The target is coenzyme PQQ synthesis protein D (PqqD) from Actinomycetes.

Target sequence: MSLRISDSIIWQETGDGISLYHTETGDFHSLNETGSKIWELVASEGEREKIITRLAEEFAGDNALVTVHIMRDVDRFLASMVEQGLLEE

Starting antibody Fv (each chain numbered sequentially; H: marks heavy-chain residues, L: light-chain residues, and target residues have no prefix): VH: EVQLVQSGAEVKKPGASVKVSCKASGYTFTDSIMHWVRQAPGQGLEWIGGIDAENGKPYYRRKFQGRVTMTADTSTSTVYMELSSLRSEDTAVYYCARQYFTLDELVVIVDYWGQGTLVTVSS VL: DVQVTQSPSSLSASVGDRVTITCRSSQSVDNEYGRSVLSWYLHKPGKAPQLLIYDISKRASGVPDRFSGSGSGTDFTLTISSLQPEDFATYYCLQLSRNQGTFGQGTKVEIK

Modelled complex:
């Protein structure tokens, strides 16, 4: 499944992460370092499974005790961003 | 108010089996891996293994492979560790410990521990 | 299996002293994709172990600032900058690597 940034989102890099503005709702969101990394991967990669795989490889390598958490929680984070209208899938 | 409550002390004879329980509350049980750790008298902490609470996949230290079985019951939020063919050197306090993940830092934390269960193996 | 060696096995110190405990792992994590999770615990007789430091250098909630962790590769250090009376305990490092956990053998910290 391919993810993309919603057309309703204006966003910019900050010193600590990424700030988002939803032009339809008027809501602001701030992404911390981790959320910003995921956001940038959506912008450049787009594929849900590839995003999850890249994060798991970077932070867990072959450590099964860590990989299971990354795959579950990143998947849930992406689903939440779609639900909030920040991402489209 | 994460709580891990373990079953009570056990006295066993050599060759028997023991099954210790660890009931979790105060968090989403299936988000965690549960570790089992023991401490024999006068010894340090020894990792036995762990189990993924969602899918029941266990991870055992080689020393215990073939003698230990870990299971998870999601309906009661309880993990079990069974150790068979008991020897006197298996006398120890057995702990369960929760592994939790923080997405903010992309790290795992083994943070909360049960109160411990004394297992005594004597003739 | 991964081996983790703590040093020293025991030490005596006075309140206010700076205490340093090291762990060395037999498994080197030399690439940017291979990661060992390393944490430090305090353990007192009759009580469950208490998490002090996770992910090498991060303090657990409620842990005083005098505790700090550092290290990389195979060598890791727990430092207590000013030992307090409640810090008498045995300290353990834990390494989670691949699909296993390994504790160091422990460091007992005693008061002079």

All structures and outcomes described here reflect a computational model's view of the interface and are not laboratory measurements.

The mutant H:Ile33Leu + H:Asp52Ser has much weaker predicted binding than the starting Fv, which remains the working design. Originally, H:Ile33 rests against Leu65 and Val68, and H:Asp52 forms a salt bridge with Arg72. The mutant cannot be placed reliably on the target. Either the altered branching or the missing charge could be responsible.

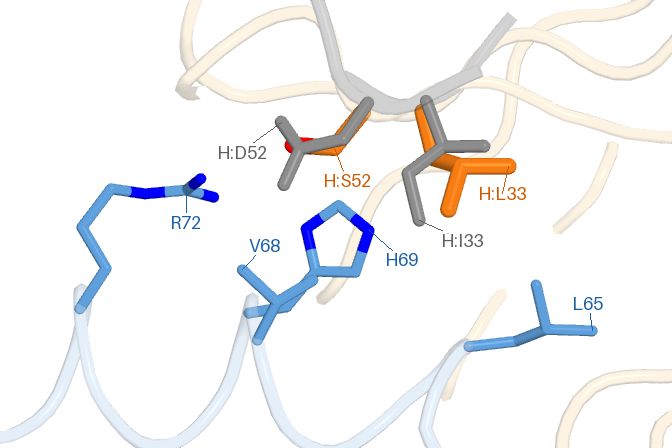
H:Ile33Leu + H:Asp52Ser beside Leu65, Val68, His69 and Arg72, with old side chains gray, new ones orange and target residues blue. Only one of the repeated predictions is pictured each time, with dashes for its possible hydrogen bonds; the discussion ignores those that don't recur across predictions.

L:Leu96Tyr is computed to be unfavorable. L:Leu96 contacts Leu65 and makes a backbone-mediated hydrogen bond with Asn63, whereas the mutant has no dependable binding geometry. A rigid aromatic ring may be too large for the space beside Leu65.

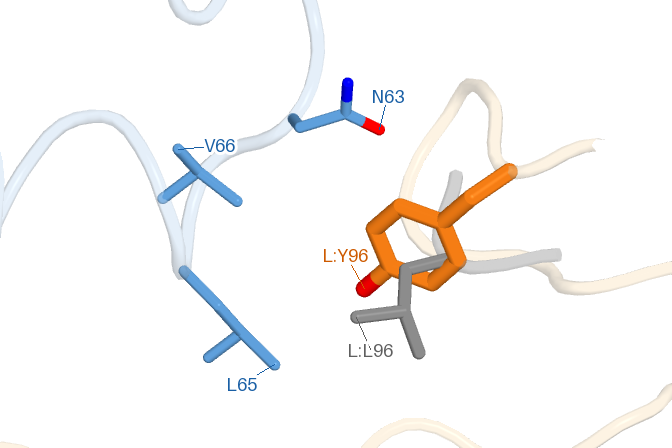
L:Leu96Tyr with target residues Asn63, Leu65 and Val66.

With H:Ile33Asp, predicted binding is greatly reduced, and the model settles on no clear complex. The replacement would put a carboxylate where isoleucine meets Leu65 and Val68, probably sacrificing hydrophobic contact and burying a charge against nonpolar side chains.

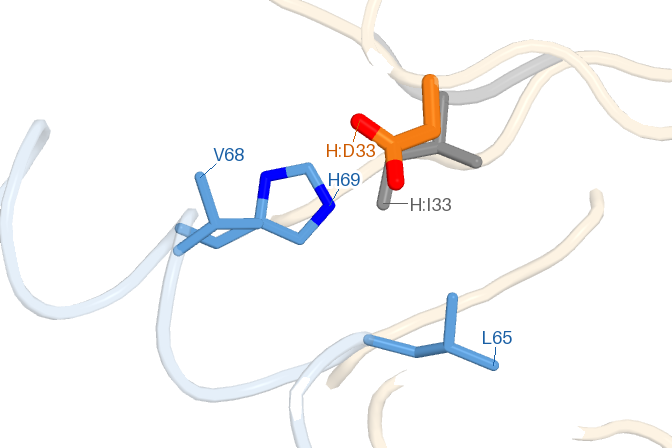
H:Ile33Asp overlaid on the earlier design's pose, near Leu65, Val68 and His69.

L:Arg35Val improves predicted binding and enters the working design. The arginine lies against Phe59 and has a backbone-mediated hydrogen bond with Asn63. Valine contacts both Phe59 and Val66, and its main chain hydrogen-bonds to that of Phe59. Removing the long cationic side chain may let CDR-L1 sit more comfortably on this hydrophobic patch.

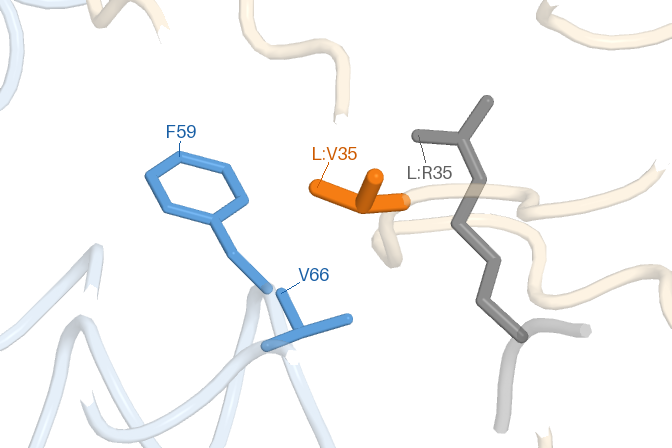
L:Arg35Val near Phe59 and Val66, with the old binder superimposed on the new pose.

L:Arg98Lys leaves predicted binding essentially unchanged and is not retained. The salt bridge with Asp62 becomes a simple packing contact, while the main-chain hydrogen bonds with Ala64 and Leu65 persist. This suggests that the ion pair contributes little.

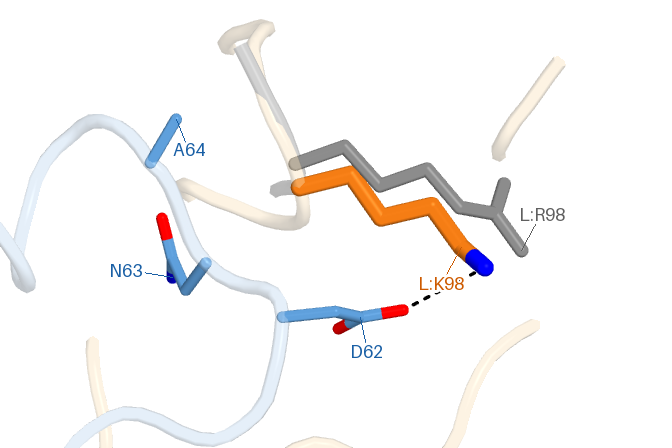
L:Arg98Lys alongside Asp62, Asn63 and Ala64.

For L:Gln100Leu, predicted binding is weaker. Both side chains only graze Leu65, and L:Arg98 gains packing against Asp62. These contacts do not account for the decline.

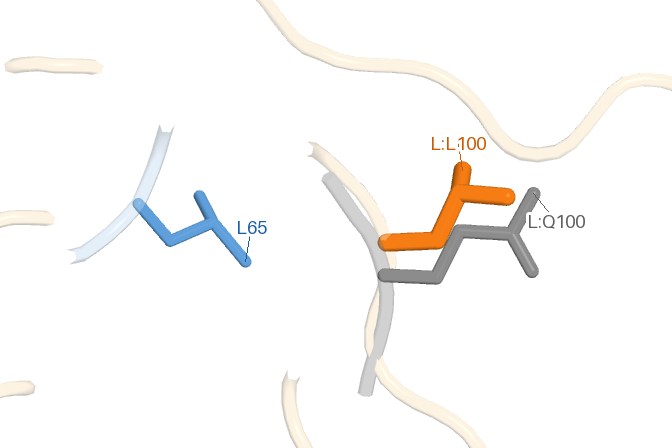
L:Gln100Leu next to target Leu65.

H:Glu54Trp + H:Leu103His reduces predicted binding. Tryptophan keeps the contact with Arg72 but cannot form glutamate's salt bridge. Histidine touches Asp73 and Arg76, whereas leucine lies against Thr34, Asp73 and Val74. The Fv also shifts: H:Leu106 leaves Phe59 for Asn32 and Phe77, H:Val108 reaches His69, H:Ile33 loses Val68, and L:Val35 loses its hydrogen bond with Phe59. The effects of the lost charge and the more polar ring cannot be separated.

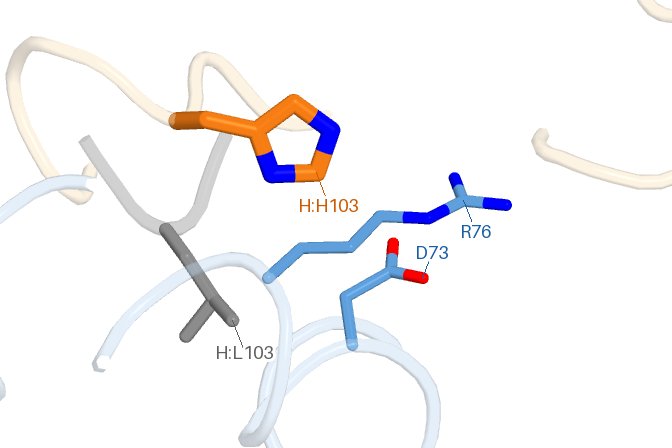
H:Leu103His near Asp73 and Arg76, with the old binder superimposed on the new pose.

The mutant L:Gly34Leu + L:Leu96Ile is computed to be favorable and becomes the working design. Where glycine only brushes Glu58 and Phe59, L:Leu34 forms a main-chain hydrogen bond with Phe59. L:Ile96 preserves the interactions with Asn63 and Leu65. Elsewhere, H:Ile33 gains contact with His69, and L:Arg98 gives up its Asp62 salt bridge and Leu65 hydrogen bond. Replacing a flexible glycine may steady CDR-L1, although neither replacement is tested alone.

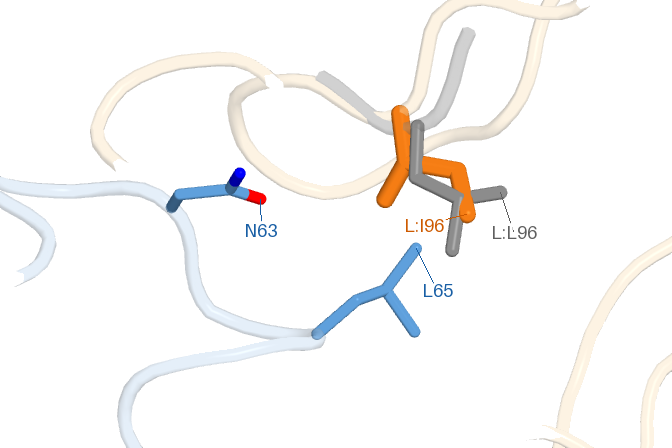
L:Leu96Ile with target residues Asn63 and Leu65.

With L:Val37Gln + L:Gln100Thr, predicted binding is much weaker, and no reliable complex emerges. The original residues make only marginal contact, L:Val37 with Val66 and L:Gln100 with Leu65, so direct interactions do not explain the loss. An effect on loop conformation is possible.

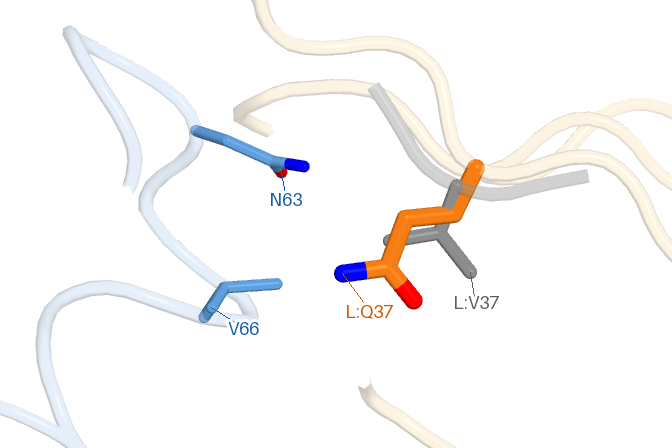
L:Val37Gln overlaid on the earlier design's pose, near Asn63 and Val66.

H:Ile33Pro + L:Ser97Tyr is computed to be strongly unfavorable. In the working design, H:Ile33 sits against Leu65, Val68 and His69, while L:Ser97 scarcely reaches Asn63. The mutant's placement is uncertain. Proline could distort CDR-H1 and its hydrophobic contacts, and tyrosine could crowd CDR-L3.

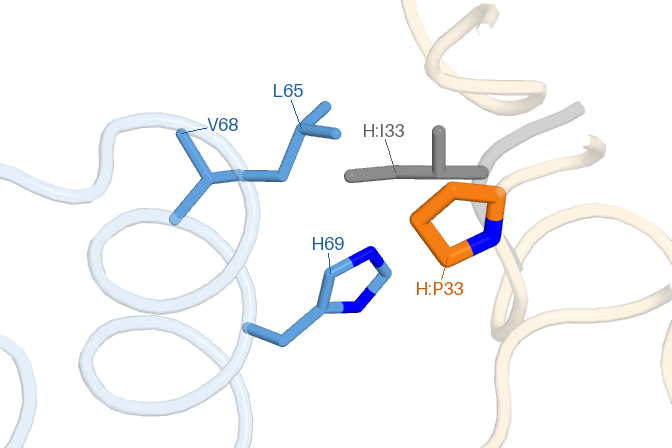
H:Ile33Pro beside Leu65, Val68 and His69.

H:Gln99Leu + L:Arg98Phe sharply reduces predicted binding and leaves the complex poorly defined. H:Gln99 hydrogen-bonds to His69 and the Leu65 backbone, which a leucine side chain cannot do. L:Arg98 by now only skims Asn63, so the lost hydrogen bonds are a plausible cause, though the phenylalanine may also contribute.

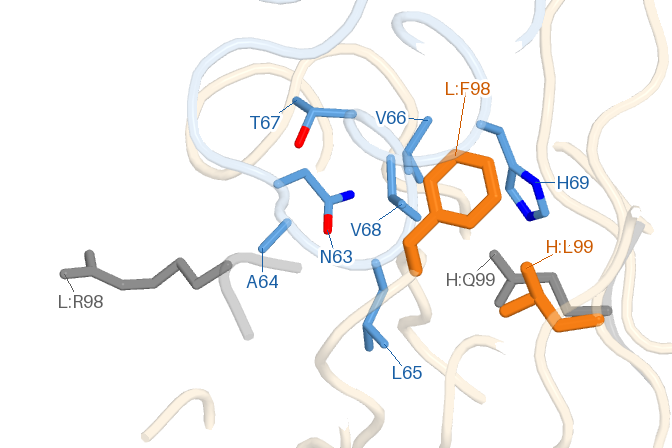
H:Gln99Leu + L:Arg98Phe overlaid on the earlier design's pose, along the target segment from Asn63 to His69.

For H:Asp52Ile + H:Phe101Tyr, predicted binding is reduced. Isoleucine trades the Arg72 salt bridge for contact with Val68, while tyrosine meets His69, Ile70 and Asp73 as phenylalanine does. H:Asp31 gains a backbone-mediated hydrogen bond with Arg72, but packing is lost between H:Ile33 and Val68, H:Glu54 and Arg72, and H:Leu103 and Val74. The new interactions apparently fail to offset these losses.

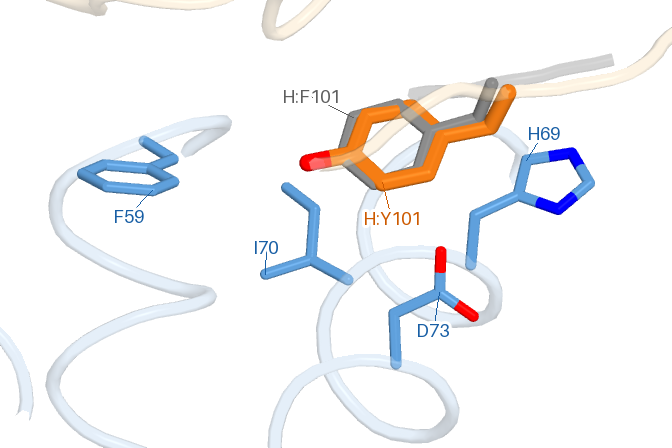
H:Phe101Tyr among Phe59, His69, Ile70 and Asp73.

The mutant H:Tyr59Leu + H:Asp104Leu shows far weaker predicted binding, with no trustworthy pose. The H:Tyr59 ring covers Ala64 and Leu65, whereas H:Asp104 has only glancing contact with Asn32 and Thr34. Leucine may be a poor substitute for the broad aromatic surface, or the aspartate may help shape CDR-H3.

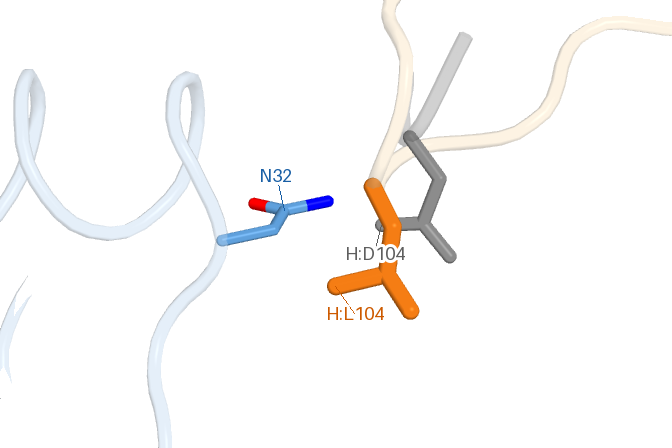
H:Asp104Leu next to target Asn32.

H:Asp52Tyr + H:Phe101Tyr is computed to be highly unfavorable, and the Fv's position on the target is unresolved. This mutant differs from H:Asp52Ile + H:Phe101Tyr only at H:52, so tyrosine is less well tolerated there than isoleucine in this background. Both remove the charge that pairs with Arg72, and the larger ring probably adds crowding.

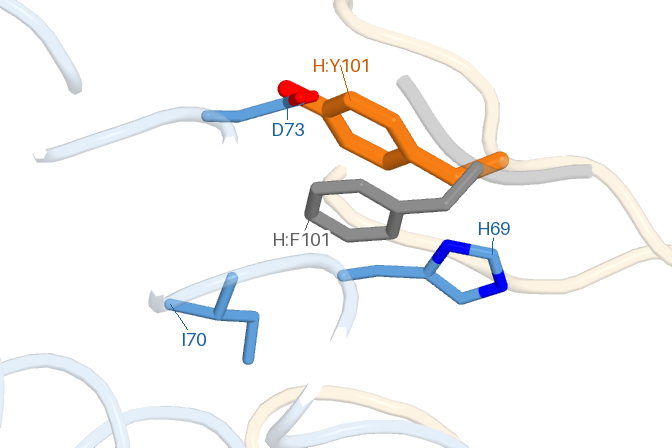
H:Phe101Tyr overlaid on the earlier design's pose, near His69, Ile70 and Asp73.

With H:Tyr100Val + L:Val35Glu, predicted binding is stronger, and both replacements join the working design. L:Val35 at this stage only grazes Phe59; glutamate contacts Ala60 and makes a backbone-mediated hydrogen bond with Asn63. Neighboring L:Leu34 also gains contact with Ala60. Either residue at H:100 makes minimal contact with His69. The new interactions lie in CDR-L1, but an indirect benefit from the heavy-chain replacement cannot be excluded.

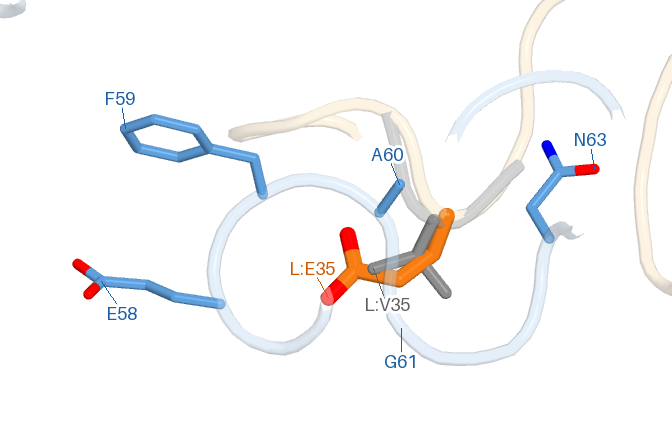
L:Val35Glu alongside Glu58, Phe59, Ala60, Gly61 and Asn63.

H:Ser32Thr + L:Asn99Ile greatly reduces predicted binding and yields no well-defined complex. L:Asn99 hydrogen-bonds to the Ala64 backbone, an interaction unavailable to an isoleucine side chain. H:Ser32 hardly touches His69, although added branching there might disturb the adjacent H:Ile33.

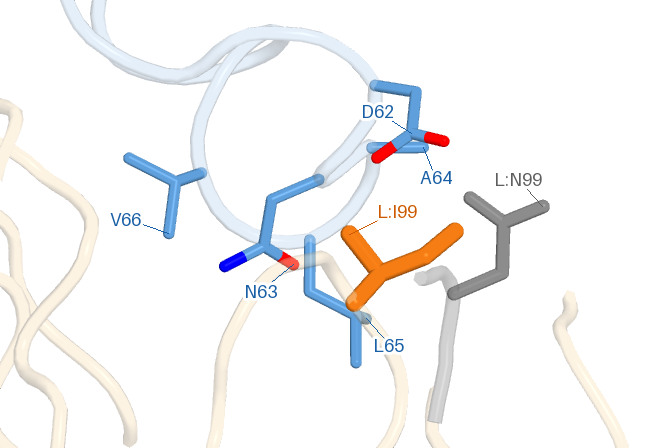
L:Asn99Ile overlaid on the earlier design's pose, along the target segment from Asp62 to Val66.

The best design overall carries H:Tyr100Val + L:Gly34Leu + L:Arg35Glu + L:Leu96Ile relative to the starting Fv, and its predicted binding is much stronger, with a confidently modelled interface.

Final sequence: VH: EVQLVQSGAEVKKPGASVKVSCKASGYTFTDSIMHWVRQAPGQGLEWIGGIDAENGKPYYRRKFQGRVTMTADTSTSTVYMELSSLRSEDTAVYYCARQVFTLDELVVIVDYWGQGTLVTVSS VL: DVQVTQSPSSLSASVGDRVTITCRSSQSVDNEYLESVLSWYLHKPGKAPQLLIYDISKRASGVPDRFSGSGSGTDFTLTISSLQPEDFATYYCLQISRNQGTFGQGTKVEIK

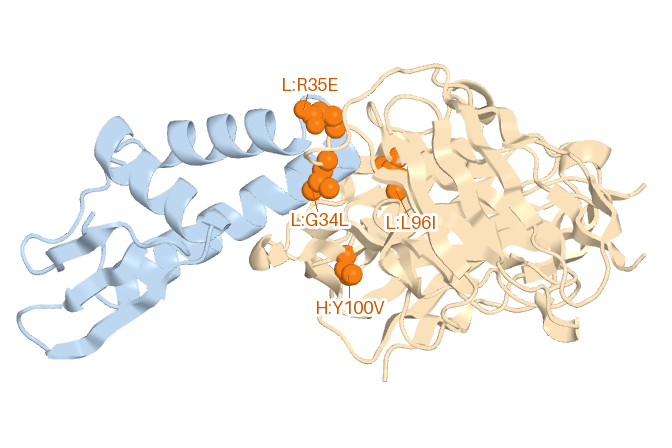
The whole final complex, with the target pale blue, the binder pale orange and side chains that differ from the start as orange spheres.

Taken together, the predictions favor a binder that covers the target's helical stretch from Ala64 to Val74 with well-fitted nonpolar side chains: aliphatic ones at H:Ile33, H:Leu103, H:Val108 and L:Ile96, and aromatic ones at H:Tyr59 and H:Phe101. The amides of H:Gln99 and L:Asn99 supply hydrogen bonds along this stretch, while acidic H:Asp52 and H:Glu54 pair with Arg72, and H:Asp31 with Arg76. Near Phe59, Ala60 and Asn63, the favored CDR-L1 combines packing with backbone hydrogen bonds, using leucine at L:34 and glutamate at L:35, where valine is also preferred to arginine.

The predictions disfavor an acidic residue at H:33, tyrosine at L:96 or H:52, and leucine at L:100, despite that position's slight contact. They also argue against removing the acidic partners of Arg72 or the hydrogen-bonding amides, although this evidence comes from paired replacements. The salt bridge to Asp62 appears dispensable.